Scientist: The target is a bacterial BMC domain-containing protein: MSSEAIGLIETKGLVAQIEASDAMLKAANVTLVDQIQIGGAFITTVIQGDIGSVRAAVDAGAAAASQIGELVGAHVIARPSEGLMANFI

The starting nanobody, numbered sequentially, is: QVQLVESGGGLVQAGGSLRLSCAASGYTGIILSMGWYRQAPGKERELVAGINLFLGSTYYADSVKGRFTISRDNAKNTVYLQMNSLKPEDTAVYYCAAALIGGGGKTYWGQGTQVTVSS

Predicted structure:
Amino acid sequence: MSSEAIGLIETKGLVAQIEASDAMLKAANVTLVDQIQIGGAFITTVIQGDIGSVRAAVDAGAAAASQIGELVGAHVIARPSEGLMANFI
Amino acid sequence: QVQLVESGGGLVQAGGSLRLSCAASGYTGIILSMGWYRQAPGKERELVAGINLFLGSTYYADSVKGRFTISRDNAKNTVYLQMNSLKPEDTAVYYCAAALIGGGGKTYWGQGTQVTVSS
């Protein structure tokens, strides 16, 4: 639990984010933690799970968002800092 | 309890420059994004600039593109807004904003700093 990896996918617009999130959840056993938007049309979805699952999910989500043309970026945090997980669970 | 403290506001003549700073403290976890909004009297608060601290992506309102630059200092958990070629229309209270991973989409706001551009 506390050593789980975090995945991030940022898209322009909600449609691309729904497609990316669906692809992520179908590709691996990961949990959707949050969706974050701070101004503008850019949305970031946060997932967590074991590192292999998170990497597979992020790869699938990025591919799905790129096919729509709305992917801004993707990132994996393999070992979040101490205390990060306590704020999400 | 994210605390956002803005600084750098003030009075400046048109064509001048100011640099705003926003320091974040008092939080646990990770700040994903920070940004600047502004609100002029009688107008709605509007996005000025934003930055995703992990991906490095930046966003600007059309009205400030080419004049304003958002940047960050990772060592200090601080973001900056460099405002060049200021116009009277830029007069507003400027607010720092932040969003945290796991914050449920909530935006945290600073108290605001007044920027006044005289003609």

Colleague: Structures and outcomes here are computed rather than measured, with each substitution's effect inferred from the modelled interface.

Scientist: What does F54→I/G103→H do to the nanobody?

Colleague: It ranks far better and becomes the template that later variants build on. In CDR2, I54 still touches target L8 but gives up phenylalanine's contact with I77. In CDR3, H103 keeps the backbone hydrogen bond to target D34. These contacts don't explain the gain, and neither substitution can claim it alone.

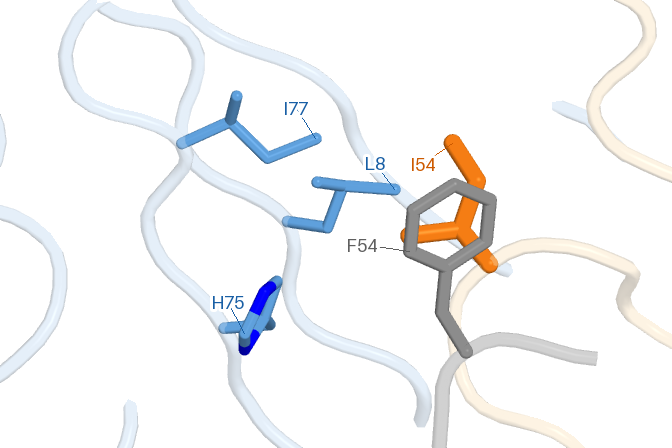
F54→I near target L8, H75 and I77, with the old side chain gray, the new one orange and target residues blue. Here and below, any dashes link polar atoms that lie close in one sampled model; the text counts only contacts that most of the models share.

Scientist: And L55→F/T107→E?

Colleague: Predicted binding is weaker, so we keep the template. F55 retains leucine's contacts with target E10, G73, A74 and H75 and adds L8, which binder I54 loses. The two may compete for L8, though E107, with no steady target contact, could also be responsible.

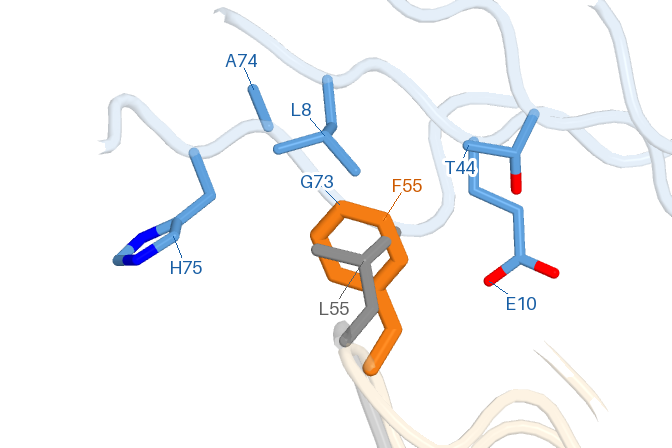
L55→F beside target L8, E10 and G73 to H75.

Scientist: How about L32→Y/I54→G?

Colleague: That ranks far worse, with no reliable placement of the binder. L32 in CDR1 normally rests against target I36 and T44, and I54 against L8. Tyrosine may be too bulky, while glycine removes a hydrophobic contact.

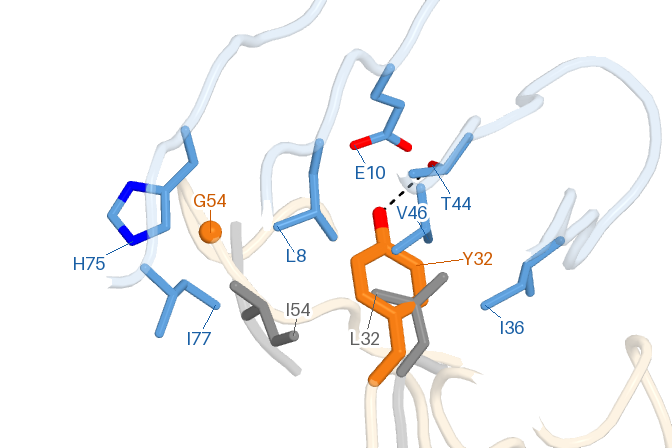
L32→Y/I54→G with target L8, I36 and T44.

Scientist: What happens with S33→R/I51→D/L100→I?

Colleague: The combination is predicted to be harmful. Where serine lies against target I38, R33 adds a salt bridge to E10, a hydrogen bond to T44 and contact with I36. D51 loses a faint touch on I38, and I100 one on I36. Arginine's bulk or the new charge at binder position 51 may outweigh those additions.

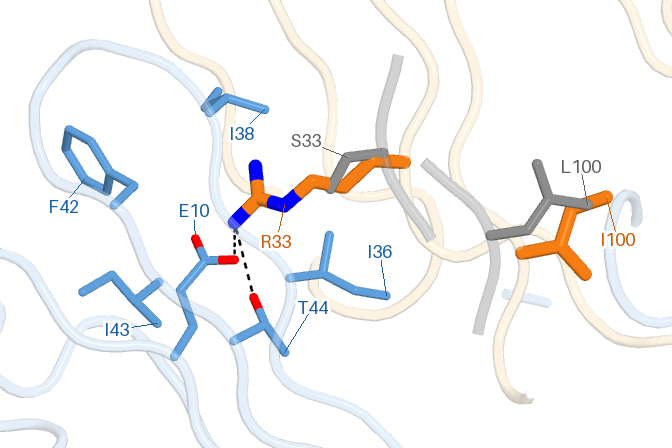
S33→R/L100→I around target E10, I36, I38 and T44.

Scientist: Suppose we take G29→H/S33→E/I54→F.

Colleague: Predicted binding is much weaker, and the model cannot settle on a pose. In the template, G29 has no steady partner, S33 meets target I38 and I54 meets L8. Glutamate might clash in charge with target E10, but there are no trustworthy new contacts to check.

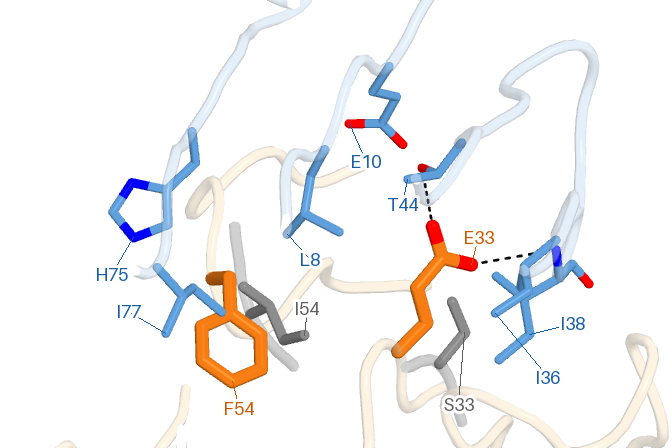
S33→E/I54→F near target L8, E10 and I38.

Scientist: What about I31→F/I51→T?

Colleague: It is predicted to be harmless but no help, so the template stands. F31 grazes target M85, where isoleucine has no steady contact, and T51 brushes I38 just as isoleucine does. Both positions seem peripheral.

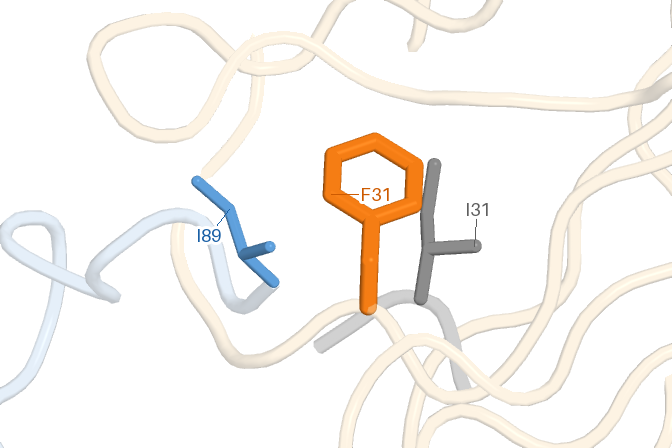
I31→F with target I89.

Scientist: And I30→V/L55→K/L100→F?

Colleague: This variant ranks far worse and has no dependable pose. Binder I30 and L100 only skim the target, whereas L55 covers E10, G73, A74 and H75. Lysine may suit that patch poorly despite the nearby acid, though the other substitutions could contribute.

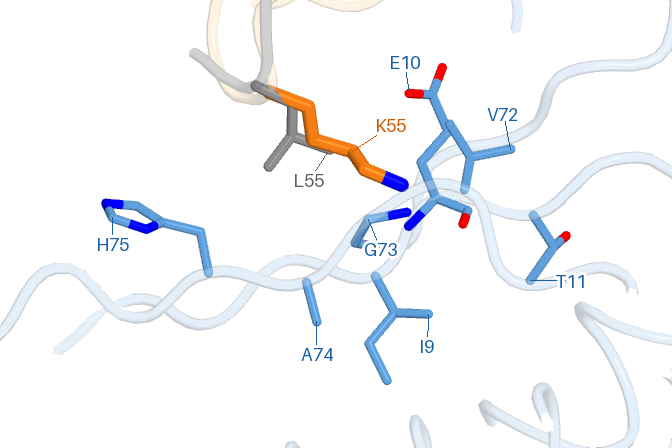
L55→K laid onto the template's pose, near target E10 and G73 to H75.

Scientist: How does S33→E/I54→L fare?

Colleague: It is predicted to destabilize the complex. L54 touches target L8 as isoleucine does. E33 keeps contact with target I38, hydrogen-bonds to its backbone and reaches I36, but also sits close to E10. Repulsion between the two acids is a plausible cost.

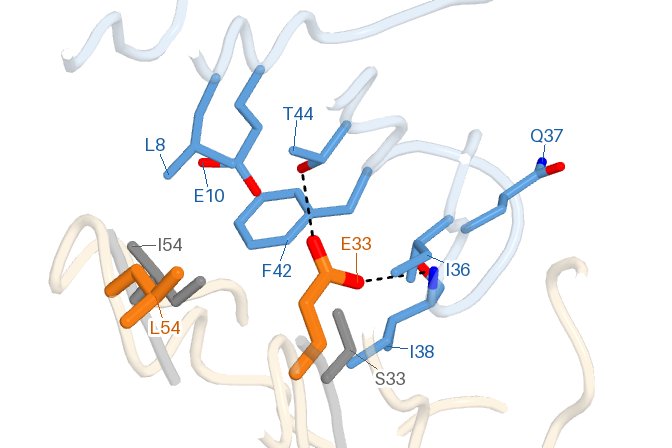
S33→E/I54→L with target L8, E10, I36 and I38.

Scientist: What of G50→V/I54→K/I101→V?

Colleague: It ranks worse. V50 presses more closely on target I38 than glycine does, and V101 adds L84 and F88 to the existing V46 contact. K54 still meets target L8, but a charge beside that hydrophobic residue may offset the extra packing.

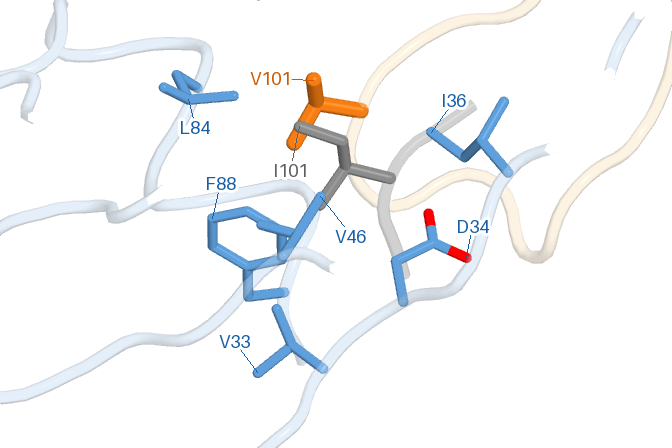
I101→V near target V46, L84 and F88.

Scientist: And S33→A/Y59→G/A99→S?

Colleague: Predicted binding is stronger, and this becomes the template. A33 and G59 only brush the target, where serine packs against I38 and tyrosine against G39 and F42. S99, like alanine, grazes target I36. The pose shifts, and binder G50 forms a backbone-to-backbone hydrogen bond with target I38. Smaller side chains may let the main chains approach.

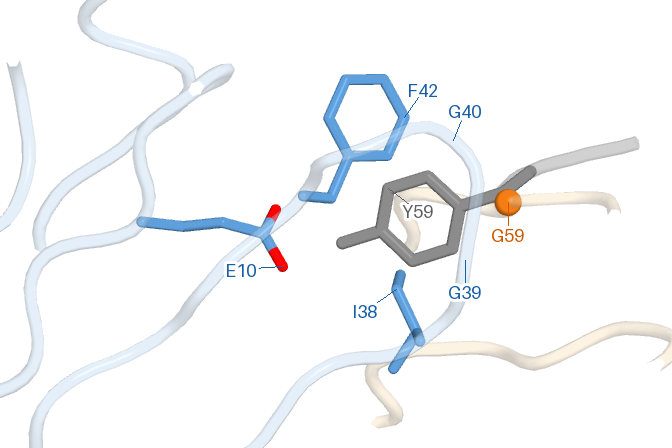
Y59→G beside target I38, G39, G40 and F42.

Scientist: What does I54→F/H103→L do here?

Colleague: It is predicted to be very harmful. F54 adds target I77 to the L8 and H75 contacts. However, L103 loses the backbone hydrogen bond to target D34, and binder G104 loses its bond to V33. Loosening this CDR3 attachment may cost more than the ring adds.

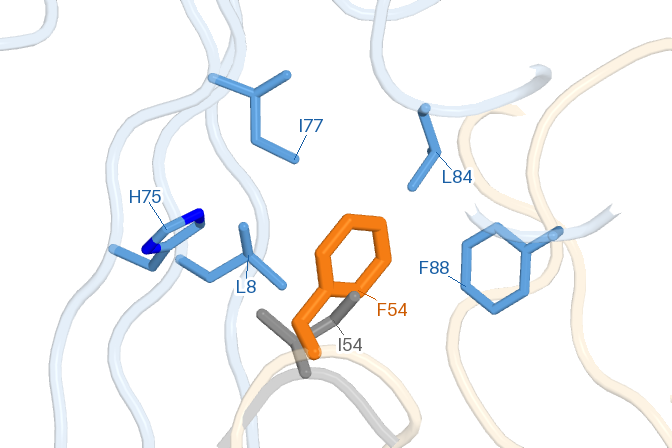
I54→F with target L8, H75 and I77.

Scientist: How about S57→D/G104→L?

Colleague: That ranks far below the template. D57 replaces serine's hydrogen bond to target E10 with a neighboring like charge. L104 keeps its backbone bond to target D34 but loses the one to V33, and binder H103 lets go of D34. Either disruption could explain the drop.

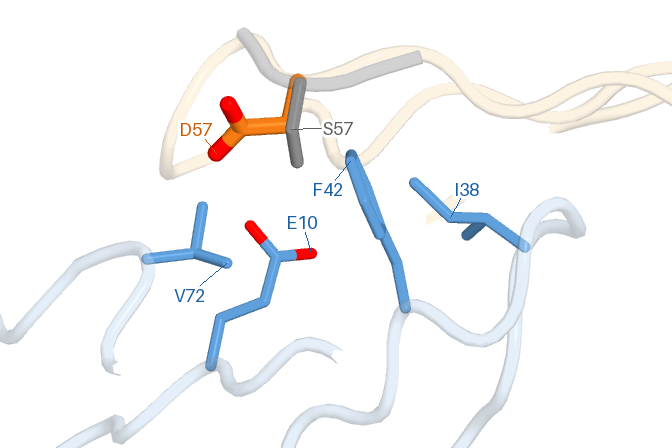
S57→D near target E10 and F42.

Scientist: And T28→E/I101→F?

Colleague: The ranking is about the same, and the template stays. E28 grazes target A86 and F88, where threonine has no steady contact. F101 keeps target I6 and adds V33, V46 and Q48, but binder L32 loses I36 and G104 loses its bond to V33. Gains and losses may cancel.

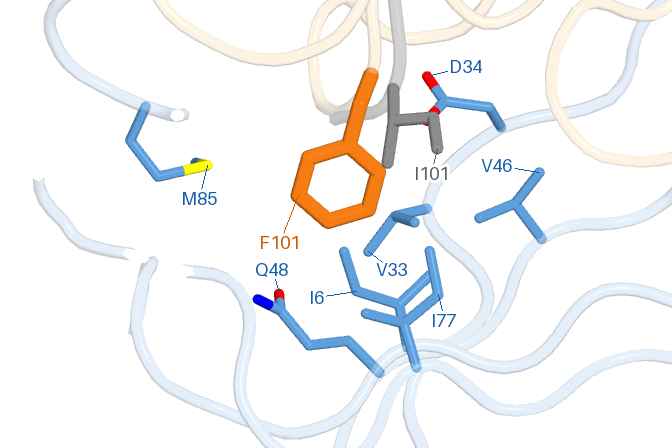
I101→F among target I6, V33, V46 and Q48.

Scientist: What follows from G29→I/A33→M?

Colleague: Predicted binding is much weaker. I29 loses glycine's light touch on target L84, while M33 packs against I36 and I38, which alanine only brushes. The contacts don't explain so large a fall, though bulkier residues might strain CDR1.

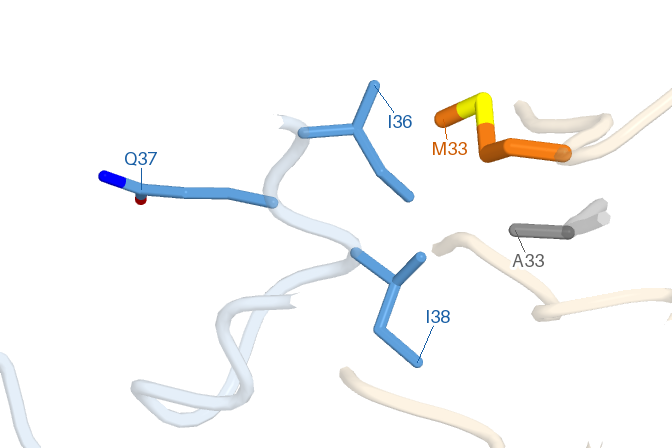
A33→M beside target I36 and I38.

Scientist: Suppose we make I54→E/G59→Y/H103→G.

Colleague: It is predicted to destabilize the complex greatly. E54 loses target H75 and puts a charge by L8, while G103 keeps the backbone bond to D34. Y59 packs on target F42, the pose shifts, and binder G50 and Y60 lose their backbone bonds to target I38 and G40. That fits the idea that tyrosine holds the chains apart, without proving it.

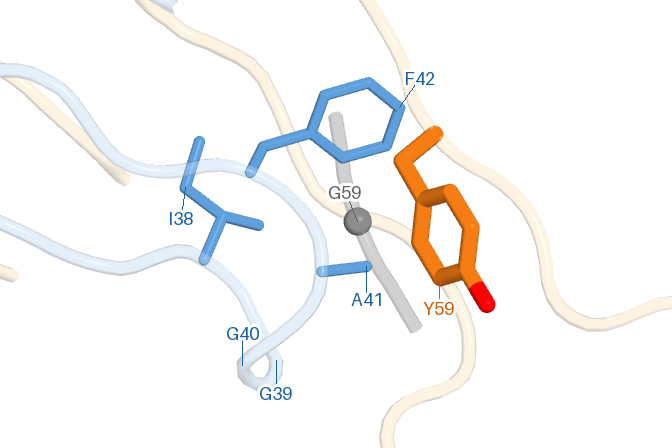
G59→Y near target I38, G39, G40 and F42.

Scientist: What about T28→E/G29→S/L55→F?

Colleague: It ranks better and becomes the template. Neither E28 nor S29 has a steady target contact. F55 extends leucine's hold on target E10 and G73 to L8, A74 and H75, and binder S57 gains F42, although Y60 loses its bond to target G40. The broad ring may help, but L55→F also appears in an earlier variant that ranks worse, so any benefit seems to depend on context.

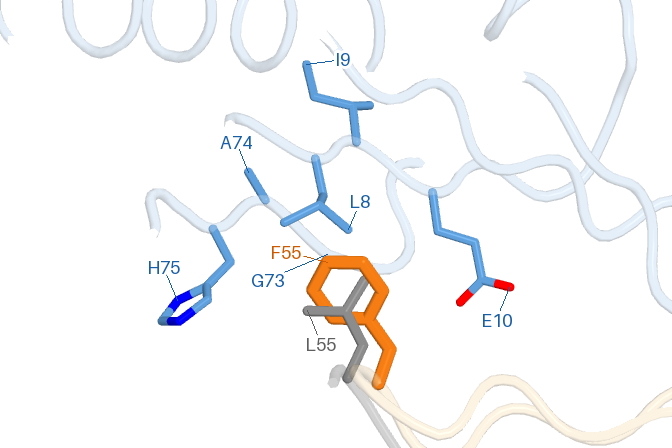
L55→F against target L8, E10 and G73 to H75.

Scientist: And I51→F/S57→G?

Colleague: It ranks far worse, leaving the pose uncertain. Glycine removes the hydroxyl that bonds to target E10, along with serine's contact with F42. Binder I51 only skims target I38, so phenylalanine there might instead disturb the nanobody's own packing.

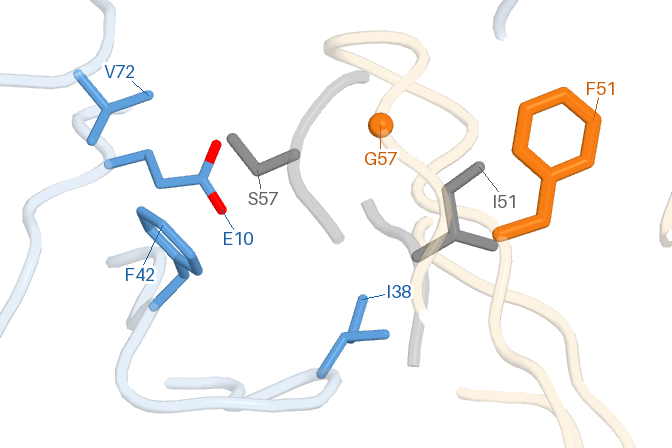
I51→F/S57→G near target E10, I38 and F42.

Scientist: Which design comes out best overall?

Colleague: The one carrying T28→E/G29→S/S33→A/F54→I/L55→F/Y59→G/A99→S/G103→H, which ranks far better than the start and has a confidently predicted interface: QVQLVESGGGLVQAGGSLRLSCAASGYESIILAMGWYRQAPGKERELVAGINLIFGSTGYADSVKGRFTISRDNAKNTVYLQMNSLKPEDTAVYYCAASLIGHGGKTYWGQGTQVTVSS

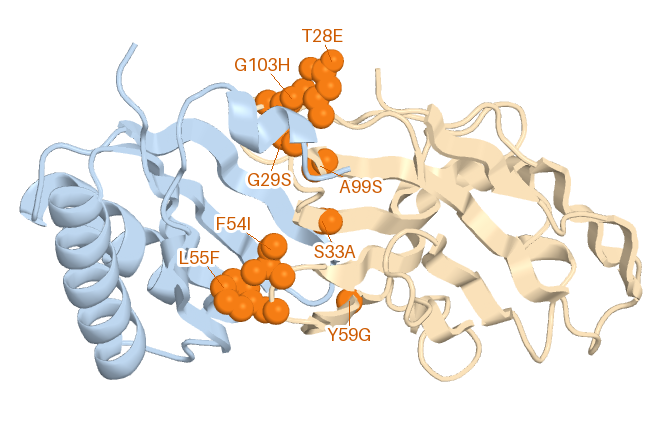
The final complex, with the target pale blue, the binder pale orange and side chains that differ from the start as orange spheres.

Scientist: So what does this target want from a binder?

Colleague: The predictions favor backbone hydrogen bonds, from binder G102, H103, G104 and G105 to target D34, from G104 to V33, and from G50 to I38. Small residues at binder positions 33 and 59 appear to leave room for that close approach. Target E10 is best met by neutral hydrogen-bonding side chains, binder N52 and S57.

Hydrophobic side chains supply the rest: binder L32 on target I36, I101 on I6, Y27 and I30 on the C-terminal residues, and, in this setting, F55 on the patch around L8 and G73 to H75. Isoleucine is the favored residue at binder position 54.

The predictions argue against acids near target E10, charges beside L8, bulk at binder position 33, and substitutions that loosen CDR3's backbone bonds. Since the substitutions come in groups, these preferences are inferences, and extra contacts alone do not reliably mean stronger predicted binding.